Mutating a nanobody against a MOSC domain-containing protein

The target was a MOSC domain-containing protein from Alphaproteobacteria.

Target sequence: MWTNPREEADERSPEARGPMMGQVAELWRYPVSSMAGEQLTVARVEAGGIAGDRIWGVLDEATGRIASPGREKHFIGVPRAHARIADGGVAVSVDGRSWAGPEDASMREALSTIFGFKPMLTPFDPVGSGGFRPRYEHAPIHLLTTAALRSLSRELPDSVIDTRRFRPNILVDWQDEDDAMPEKDWIGREIRIGDVVLRGTRPCGRCGFITIEQDRLPVDVEILRRVVQRHGRDFGIYCDVVIPGHVTTGATVVVA

Starting nanobody sequence: EVQLQASGGGFVQPGGSLRLSCAASGATLSDYDHGWFRQAPGKEREFVSAILLGIDTTHYYADSVKGRFTISRDNSKNTVYLQMNSLRAEDTATYYCAWDKPDGEGGGWQYWGQGTQVTVSS

Predicted starting complex, target first:
């Protein structure tokens, strides 16, 4: 068990270099699937994941098809739009500065211009309902380490390797320079972050989404090529939530 | 239930060729990503080749096999192939095929064949 009593505080301190400890570097939420999300300083973690995460989807109004930017060129504009949780629910923006509700007529016009199709933004139906659901049913939490990002950056010095390509909920600062993806070893194990406990469940498989253009992120097909070659298409992990609570940036992460 | 059957392994001299097949039942080939992996005794399983669905369907190869191996598929036979030419002793391993449907359970490769042994020896 990776619980550290007070007498073992050196292994639990932020400065300690135990093999199973790190810190929360970034917290992210993506209220509308396929759109850019928002960075948080505090996240509420519920049994189903980060509160407000992936609760709306984007459809093409003409065809009824859900956006899939990593698979279809028709949808590659969707990640250029931004979403956040604001008073009363989801807000969206084409430029990150002017915000409106997802059904606002002027905003839908603006989104249509960026996307090249007329969008309909619709809340997802409940899990297990058989209704409108995300294209990929995923685990509550996506987790990635800074070690994985750094390793990929070293192999691709001409690429812009940025958290936003991979869309994690939690980025863990991990100091081991020699491990290219330490979170792979966390599958099947509990991950404690303050009062929150997660359990690693499986690798996060990547698709073309990680290569497409986003704000200040150019198109870069070499990123997916290297992830496939190095890790068989996997990058980061999914986690279930064992004990809900709040996570803050800078919190200690202990893997048991 | 999706079932994968890998076949076509065997003994071959260095410089020779083999063609591996991965046939599926319970799934339509064109709906899936496809991968080949290999594992030599005492080593971790490593990536060999893949066909990934995406904006454009793209073929991938590990650096160690690029130019010698070709992944392909035949929709009419619901089968993925790995053509292995110019084989070397270091290609000796058990080869596994894997399939994954992007809109199924996420992460990792979902379905795996049992493996087929390739032995390259003089």
């Amino acid at each position: 068990m990776w619980t550290n009593p007070r007498e073992e505080a050196d292994e639990r301190s932020p400065e300690a270099r135990g093999p199973m400890m790190g810190q929360v570097a970034e917290l992210w939420r993506y209220p509308v699937s396929s759109m850019a999300g928002e960075q948080l300083t505090v996240a509420r973690v519920e049994a189903g994941g980060i509160a407000g995460d992936r609760i709306w989807g984007v459809l093409d109004e003409a065809t009824g098809r859900i956006a899939s930017p990593g698979r279809e060129k028709h949808f590659i504009g969707v990640p250029r739009a931004h979403a956040r949780i604001a008073d009363g629910g989801v807000a969206v923006s084409v430029d990150g500065r002017s915000w409106a509700g997802p059904e606002d007529a002027s905003m839908r016009e603006a989104l249509s211009t960026i996307f090249g199709f007329k969008p309909m933004l619709t809340p997802f139906d409940p899990v297990g309902s058989g209704g409108f659901r995300p294209r990929y049913e995923h685990a509550p939490i996506h987790l990635l380490t800074t070690a994985a990002l750094r390793s990929l950056s070293r192999e691709l010095p001409d690429s812009v390797i940025d958290t936003r390509r991979f869309r994690p909920n939690i980025l863990v600062d991990w100091q081991d320079e020699d491990d290219a993806m330490p979170e792979k070893d966390w599958i099947g194990r509990e991950i404690r972050i303050g009062d929150v406990v997660l359990r690693g469940t499986r690798p996060c498989g990547r698709c073309g989404f990680i290569t497409i253009e986003q704000d200040r992120l150019p198109v870069d097909v070499e990123i997916l090529r290297r992830v496939v070659q190095r890790h068989g298409r996997d990058f980061g992990i999914y986690c279930d939530v064992v004990i809900p609570g709040h996570v803050t940036t800078g919190a200690t992460v202990v893997v048991a | 239930e999706v079932q994968l059957q890998a076949s076509g392994g065997g003994f071959v001299q260095p410089g020779g060729s083999l063609r591996l097949s991965c046939a599926a039942s319970g799934a339509t080939l064109s709906d899936y990503d496809h991968g080949w992996f290999r594992q030599a005794p005492g080593k971790e399983r490593e990536f060999v080749s893949a066909i990934l669905l995406g904006i454009d369907t793209t073929h991938y190869y590990a650096d160690s096999v690029k130019g010698r191996f070709t992944i392909s598929r035949d929709n009419s036979k619901n089968t993925v192939y790995l053509q292995m030419n110019s084989l070397r002793a270091e290609d000796t391993a058990t080869y596994y095929c894997a399939w994954d449907k992007p809109d199924g359970e996420g992460g990792g490769w979902q379905y795996w064949g049992q493996g087929t042994q390739v032995t390259v020896s003089s």

All structures and effects on binding described here were predicted computationally, not measured at the bench.

The first mutant, G108→L in the nanobody's CDR3, ranked worse than the starting design, which remained the incumbent. Glycine had made a backbone hydrogen bond to target R233, whereas leucine lay against target R202, apparently a poor trade.

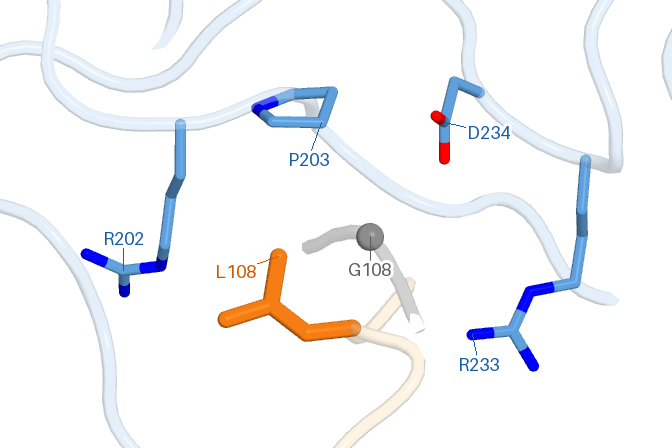
G108→L beside target R202 and R233, with the old side chain gray, the new one orange and target residues blue. Throughout, dashed lines are the polar contacts of just the one model drawn; the discussion ignores those that don't recur across predictions.

A50→W + G107→W, in CDR2 and CDR3, scored far below the incumbent. The alanine had grazed target V228, and the glycine a patch including target R202, G205 and Y238. The mutant could not be placed reliably, perhaps because one or both tryptophans lacked room.

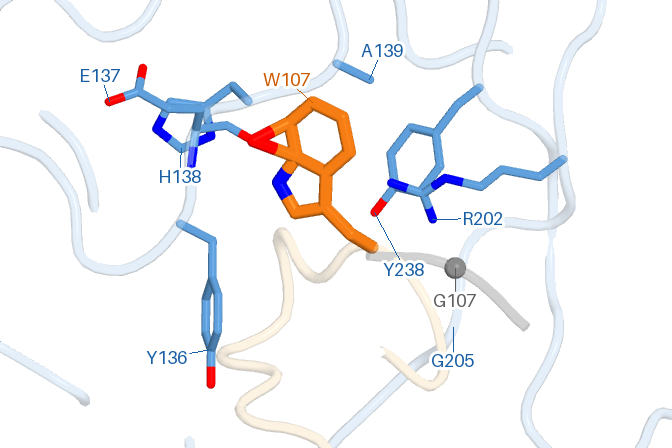
G107→W with target Y136, R202, G205 and Y238.

D100→Y + W109→L, both in CDR3, left the ranking about level. Tyrosine gave up a salt bridge to target R233 but rested against it and target G205, R206 and C207, hydrogen-bonding to the G205 backbone. Leucine met target R202 in place of tryptophan's contacts with G232 and R233. The pose shifted, with gains and losses seemingly cancelling, and neither mutation was kept.

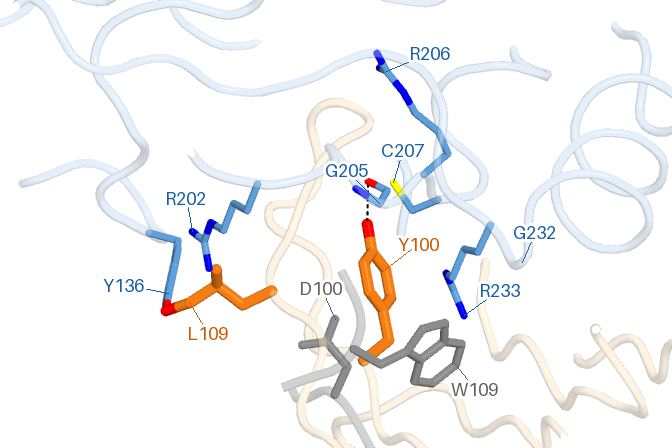
D100→Y + W109→L among target R202, G205, G232 and R233.

With L29→V + D56→E, in CDR1 and CDR2, the modelled interaction got stronger, and this mutant became the incumbent. Position 29 had no persistent target contact either way, and E56 only brushed target K73, with which D56 had formed a salt bridge. The contacts did not explain the gain.

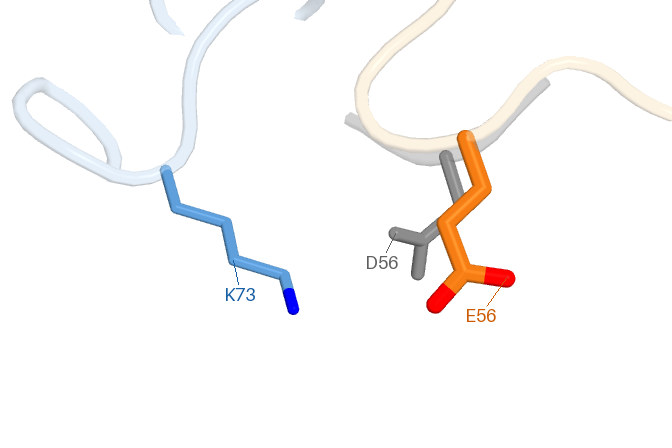
D56→E beside target K73.

L52→F + G106→H, in CDR2 and CDR3, badly underperformed in silico. Leucine had leaned on target R233, and phenylalanine also reached target L224 and V228. Histidine exchanged glycine's backbone hydrogen bond to target Y238 for contact with target Y136. Either the added bulk or the lost bond could have been responsible.

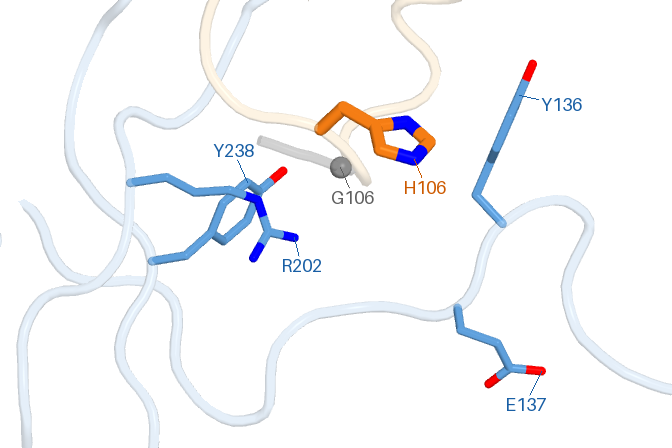
G106→H with target Y136 and Y238.

D33→Y + L53→E, in CDR1 and CDR2, scored about the same as the incumbent and was set aside. Tyrosine replaced salt bridges to target R71 and R233 with packing against C207 and R233, which may have compensated. Position 53 lost its backbone hydrogen bond to target R71.

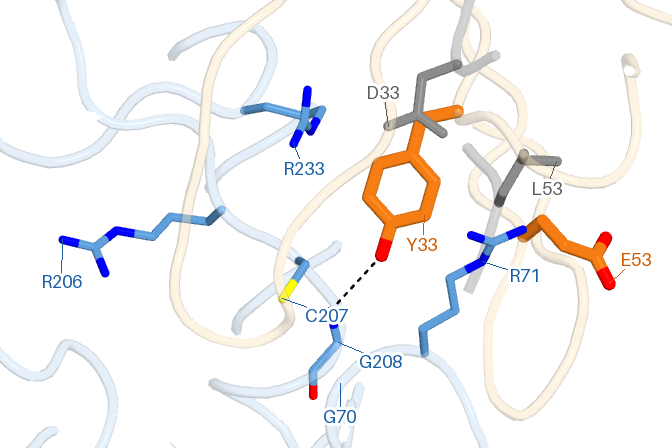
D33→Y + L53→E near target R71, C207 and R233.

P102→M, alone in CDR3, outperformed the incumbent in silico and replaced it. Proline had rested on target R71; methionine instead lay across target G205, R206, C207 and R233. Its long, flexible, nonpolar side chain probably fitted this patch well enough to outweigh the loss of nanobody D33's salt bridge to target R71.

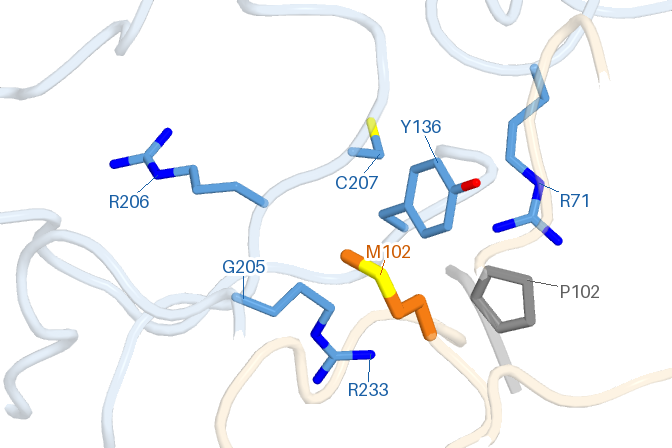
P102→M with target R71, G205, R206, C207 and R233.

L52→Y in CDR2 ranked far worse. Leucine had nestled against target L224 and R233, while the tyrosine mutant yielded no trustworthy pose. Together with the earlier phenylalanine mutant, this suggested that an aromatic ring fitted poorly here.

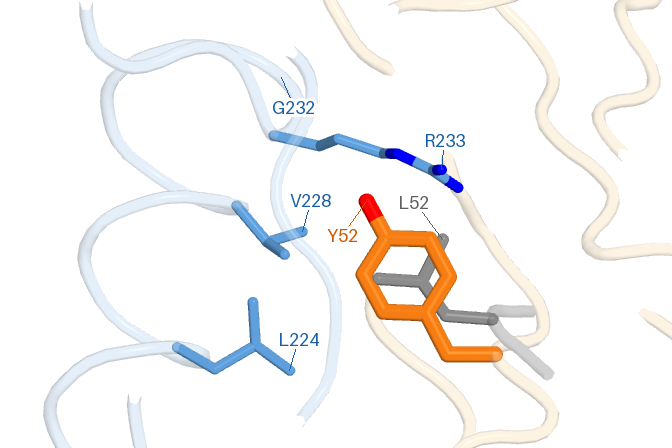
L52→Y with target L224, V228 and R233.

D33→E + E105→T, in CDR1 and CDR3, scored above the incumbent and was carried forward. The longer acid at 33 preserved the salt bridge to target R233. E105 had skimmed target E137, R202 and Y238, whereas threonine made no lasting contact. Removing a negative charge near target E137 may have helped, although this mutant could not separate the two mutations.

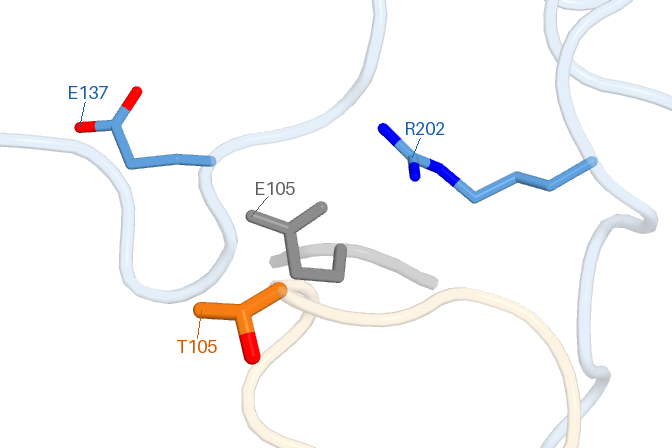
E105→T near target E137 and R202.

E33→D + K101→R, in CDR1 and CDR3, made little difference to the ranking, so the incumbent stayed. Either acid at 33 paired with target R233, and neither base at 101 held a target contact. Nanobody G108 gained a backbone hydrogen bond with target P203, without evident benefit.

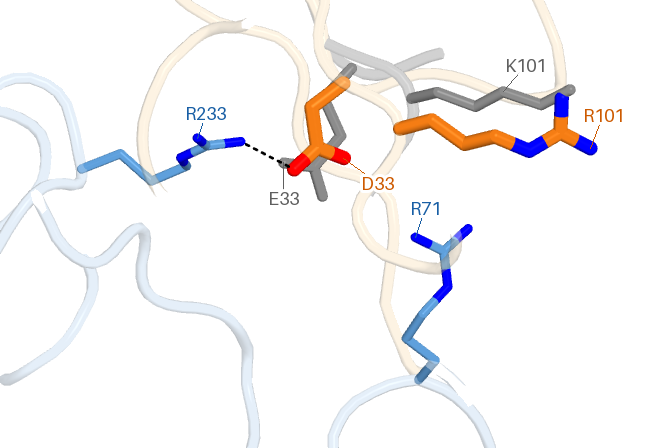
E33→D + K101→R with target R71 and R233.

Under K101→R + T105→E, both in CDR3, the modelled interaction got weaker, and the pair was dropped. Neither position engaged the target steadily before or after, so contacts offered no explanation. Because the previous mutant had also carried R101, the restored negative charge at 105 was the likelier cause.

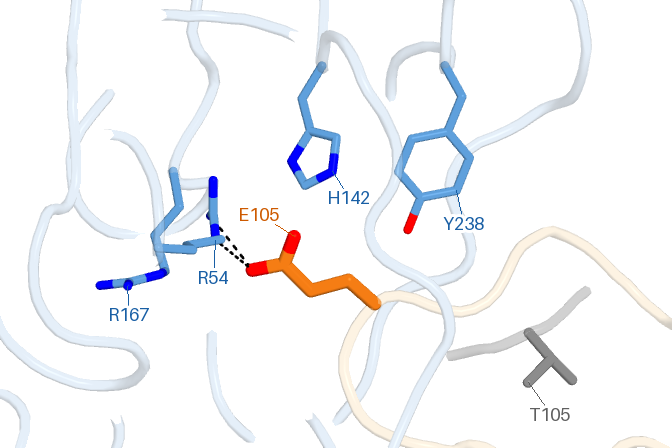
T105→E, with the old binder laid onto the new pose, and target R54, H142, R167 and Y238.

E33→D + G104→K, in CDR1 and CDR3, roughly tied with the incumbent and was not retained. The salt bridge to target R233 persisted, and lysine, like glycine, only grazed target Y136 and E137. Nanobody G108 gained a backbone hydrogen bond to target P203, while nanobody G106 lost one to target R202.

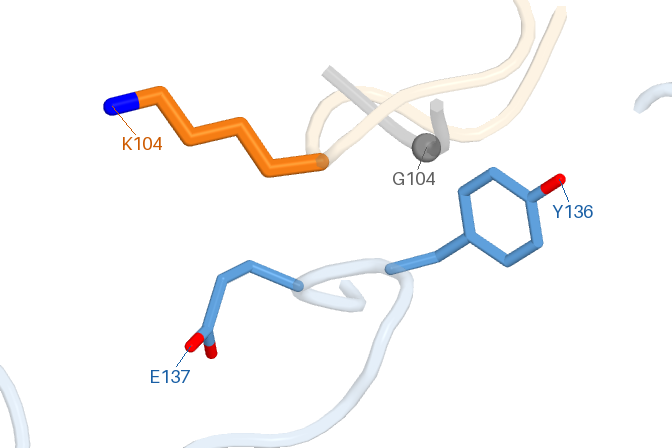
G104→K beside target Y136 and E137.

K101→R + G104→K, both in CDR3, ranked better and became the incumbent. Position 101 still had no stable contact, and the light touch of position 104 moved from target Y136 and E137 to H138. Nearby, the nanobody backbone rearranged its hydrogen bonds: T105 took over target R202 from G106, which now bonded to target G205. Nanobody I55 gained contact with target R71, while nanobody F37 and L52 lost target G232 and L224, respectively. The benefit may therefore have been indirect, through loop shape. Neither mutation had produced a gain with its earlier partners, so neither could be credited alone.

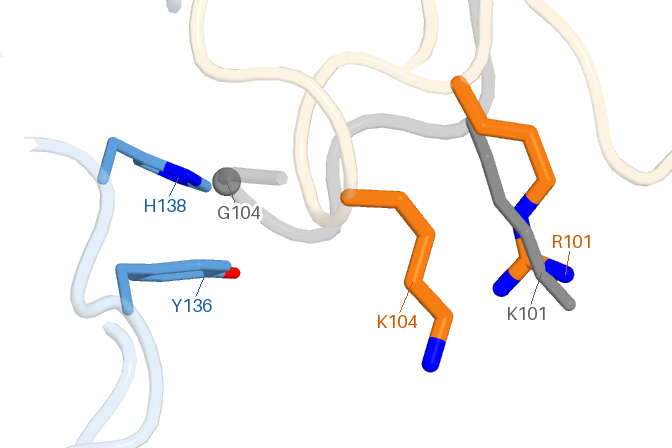
K101→R + G104→K with target Y136 and H138.

L52→A + G54→R, both in CDR2, fell far below the incumbent in silico. Alanine lost leucine's contact with target R233. Where glycine had lightly touched target G70 and R71, arginine reached target C207 and L224 and hydrogen-bonded to the R206 backbone, but brought its positive charge close to target R71 and R233. Repulsion, lost packing or both probably outweighed the additions, which included a salt bridge from nanobody E33 to target R71.

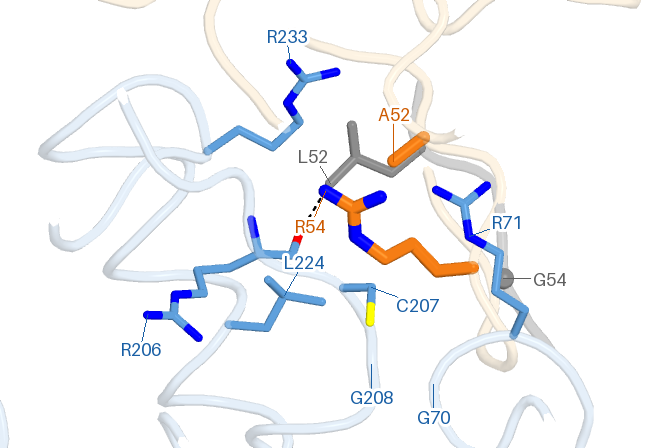
L52→A + G54→R among target R71, R206, L224 and R233.

The best design overall carried L29→V + D33→E + D56→E + K101→R + P102→M + G104→K + E105→T. It ranked far better than the start, with a confidently predicted interface.

Final sequence: EVQLQASGGGFVQPGGSLRLSCAASGATVSDYEHGWFRQAPGKEREFVSAILLGIETTHYYADSVKGRFTISRDNSKNTVYLQMNSLRAEDTATYYCAWDRMDKTGGGWQYWGQGTQVTVSS

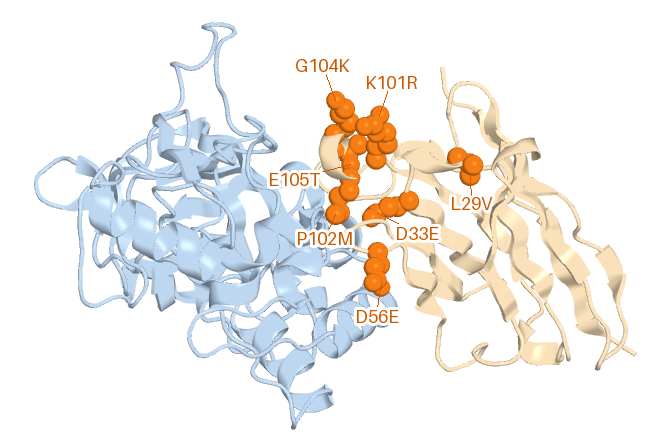
The whole final complex, with the target pale blue, the binder pale orange and side chains that differ from the start as orange spheres.

The predictions favored a binder that surrounded target R233, with acids at nanobody positions 33 and 100 and packing from L52, M102 and W109. Either acid served at 33, and mutants with tyrosine at 33 or 100 held level, so packing might substitute for a salt bridge. Methionine at 102, spanning target G205 to C207, was the only gain traced to a single mutation. The nanobody's framework residues F47, Y60, Y61 and D63 met the target helix from L224 to Q229, and its I55 covered target R71 to K73, though none of these was varied.

In CDR3, the predictions favored keeping glycines at 106 to 108, whose backbones hydrogen-bonded to the target, along with threonine over glutamate at 105 and the pairing of R101 with K104. They favored leucine at 52, since every mutant with an aromatic residue or alanine there ranked far worse. Judging partly from paired mutations, the other things to avoid were bulk at 50 or in the glycine stretch, and positive charge at 54 beside the target's arginines.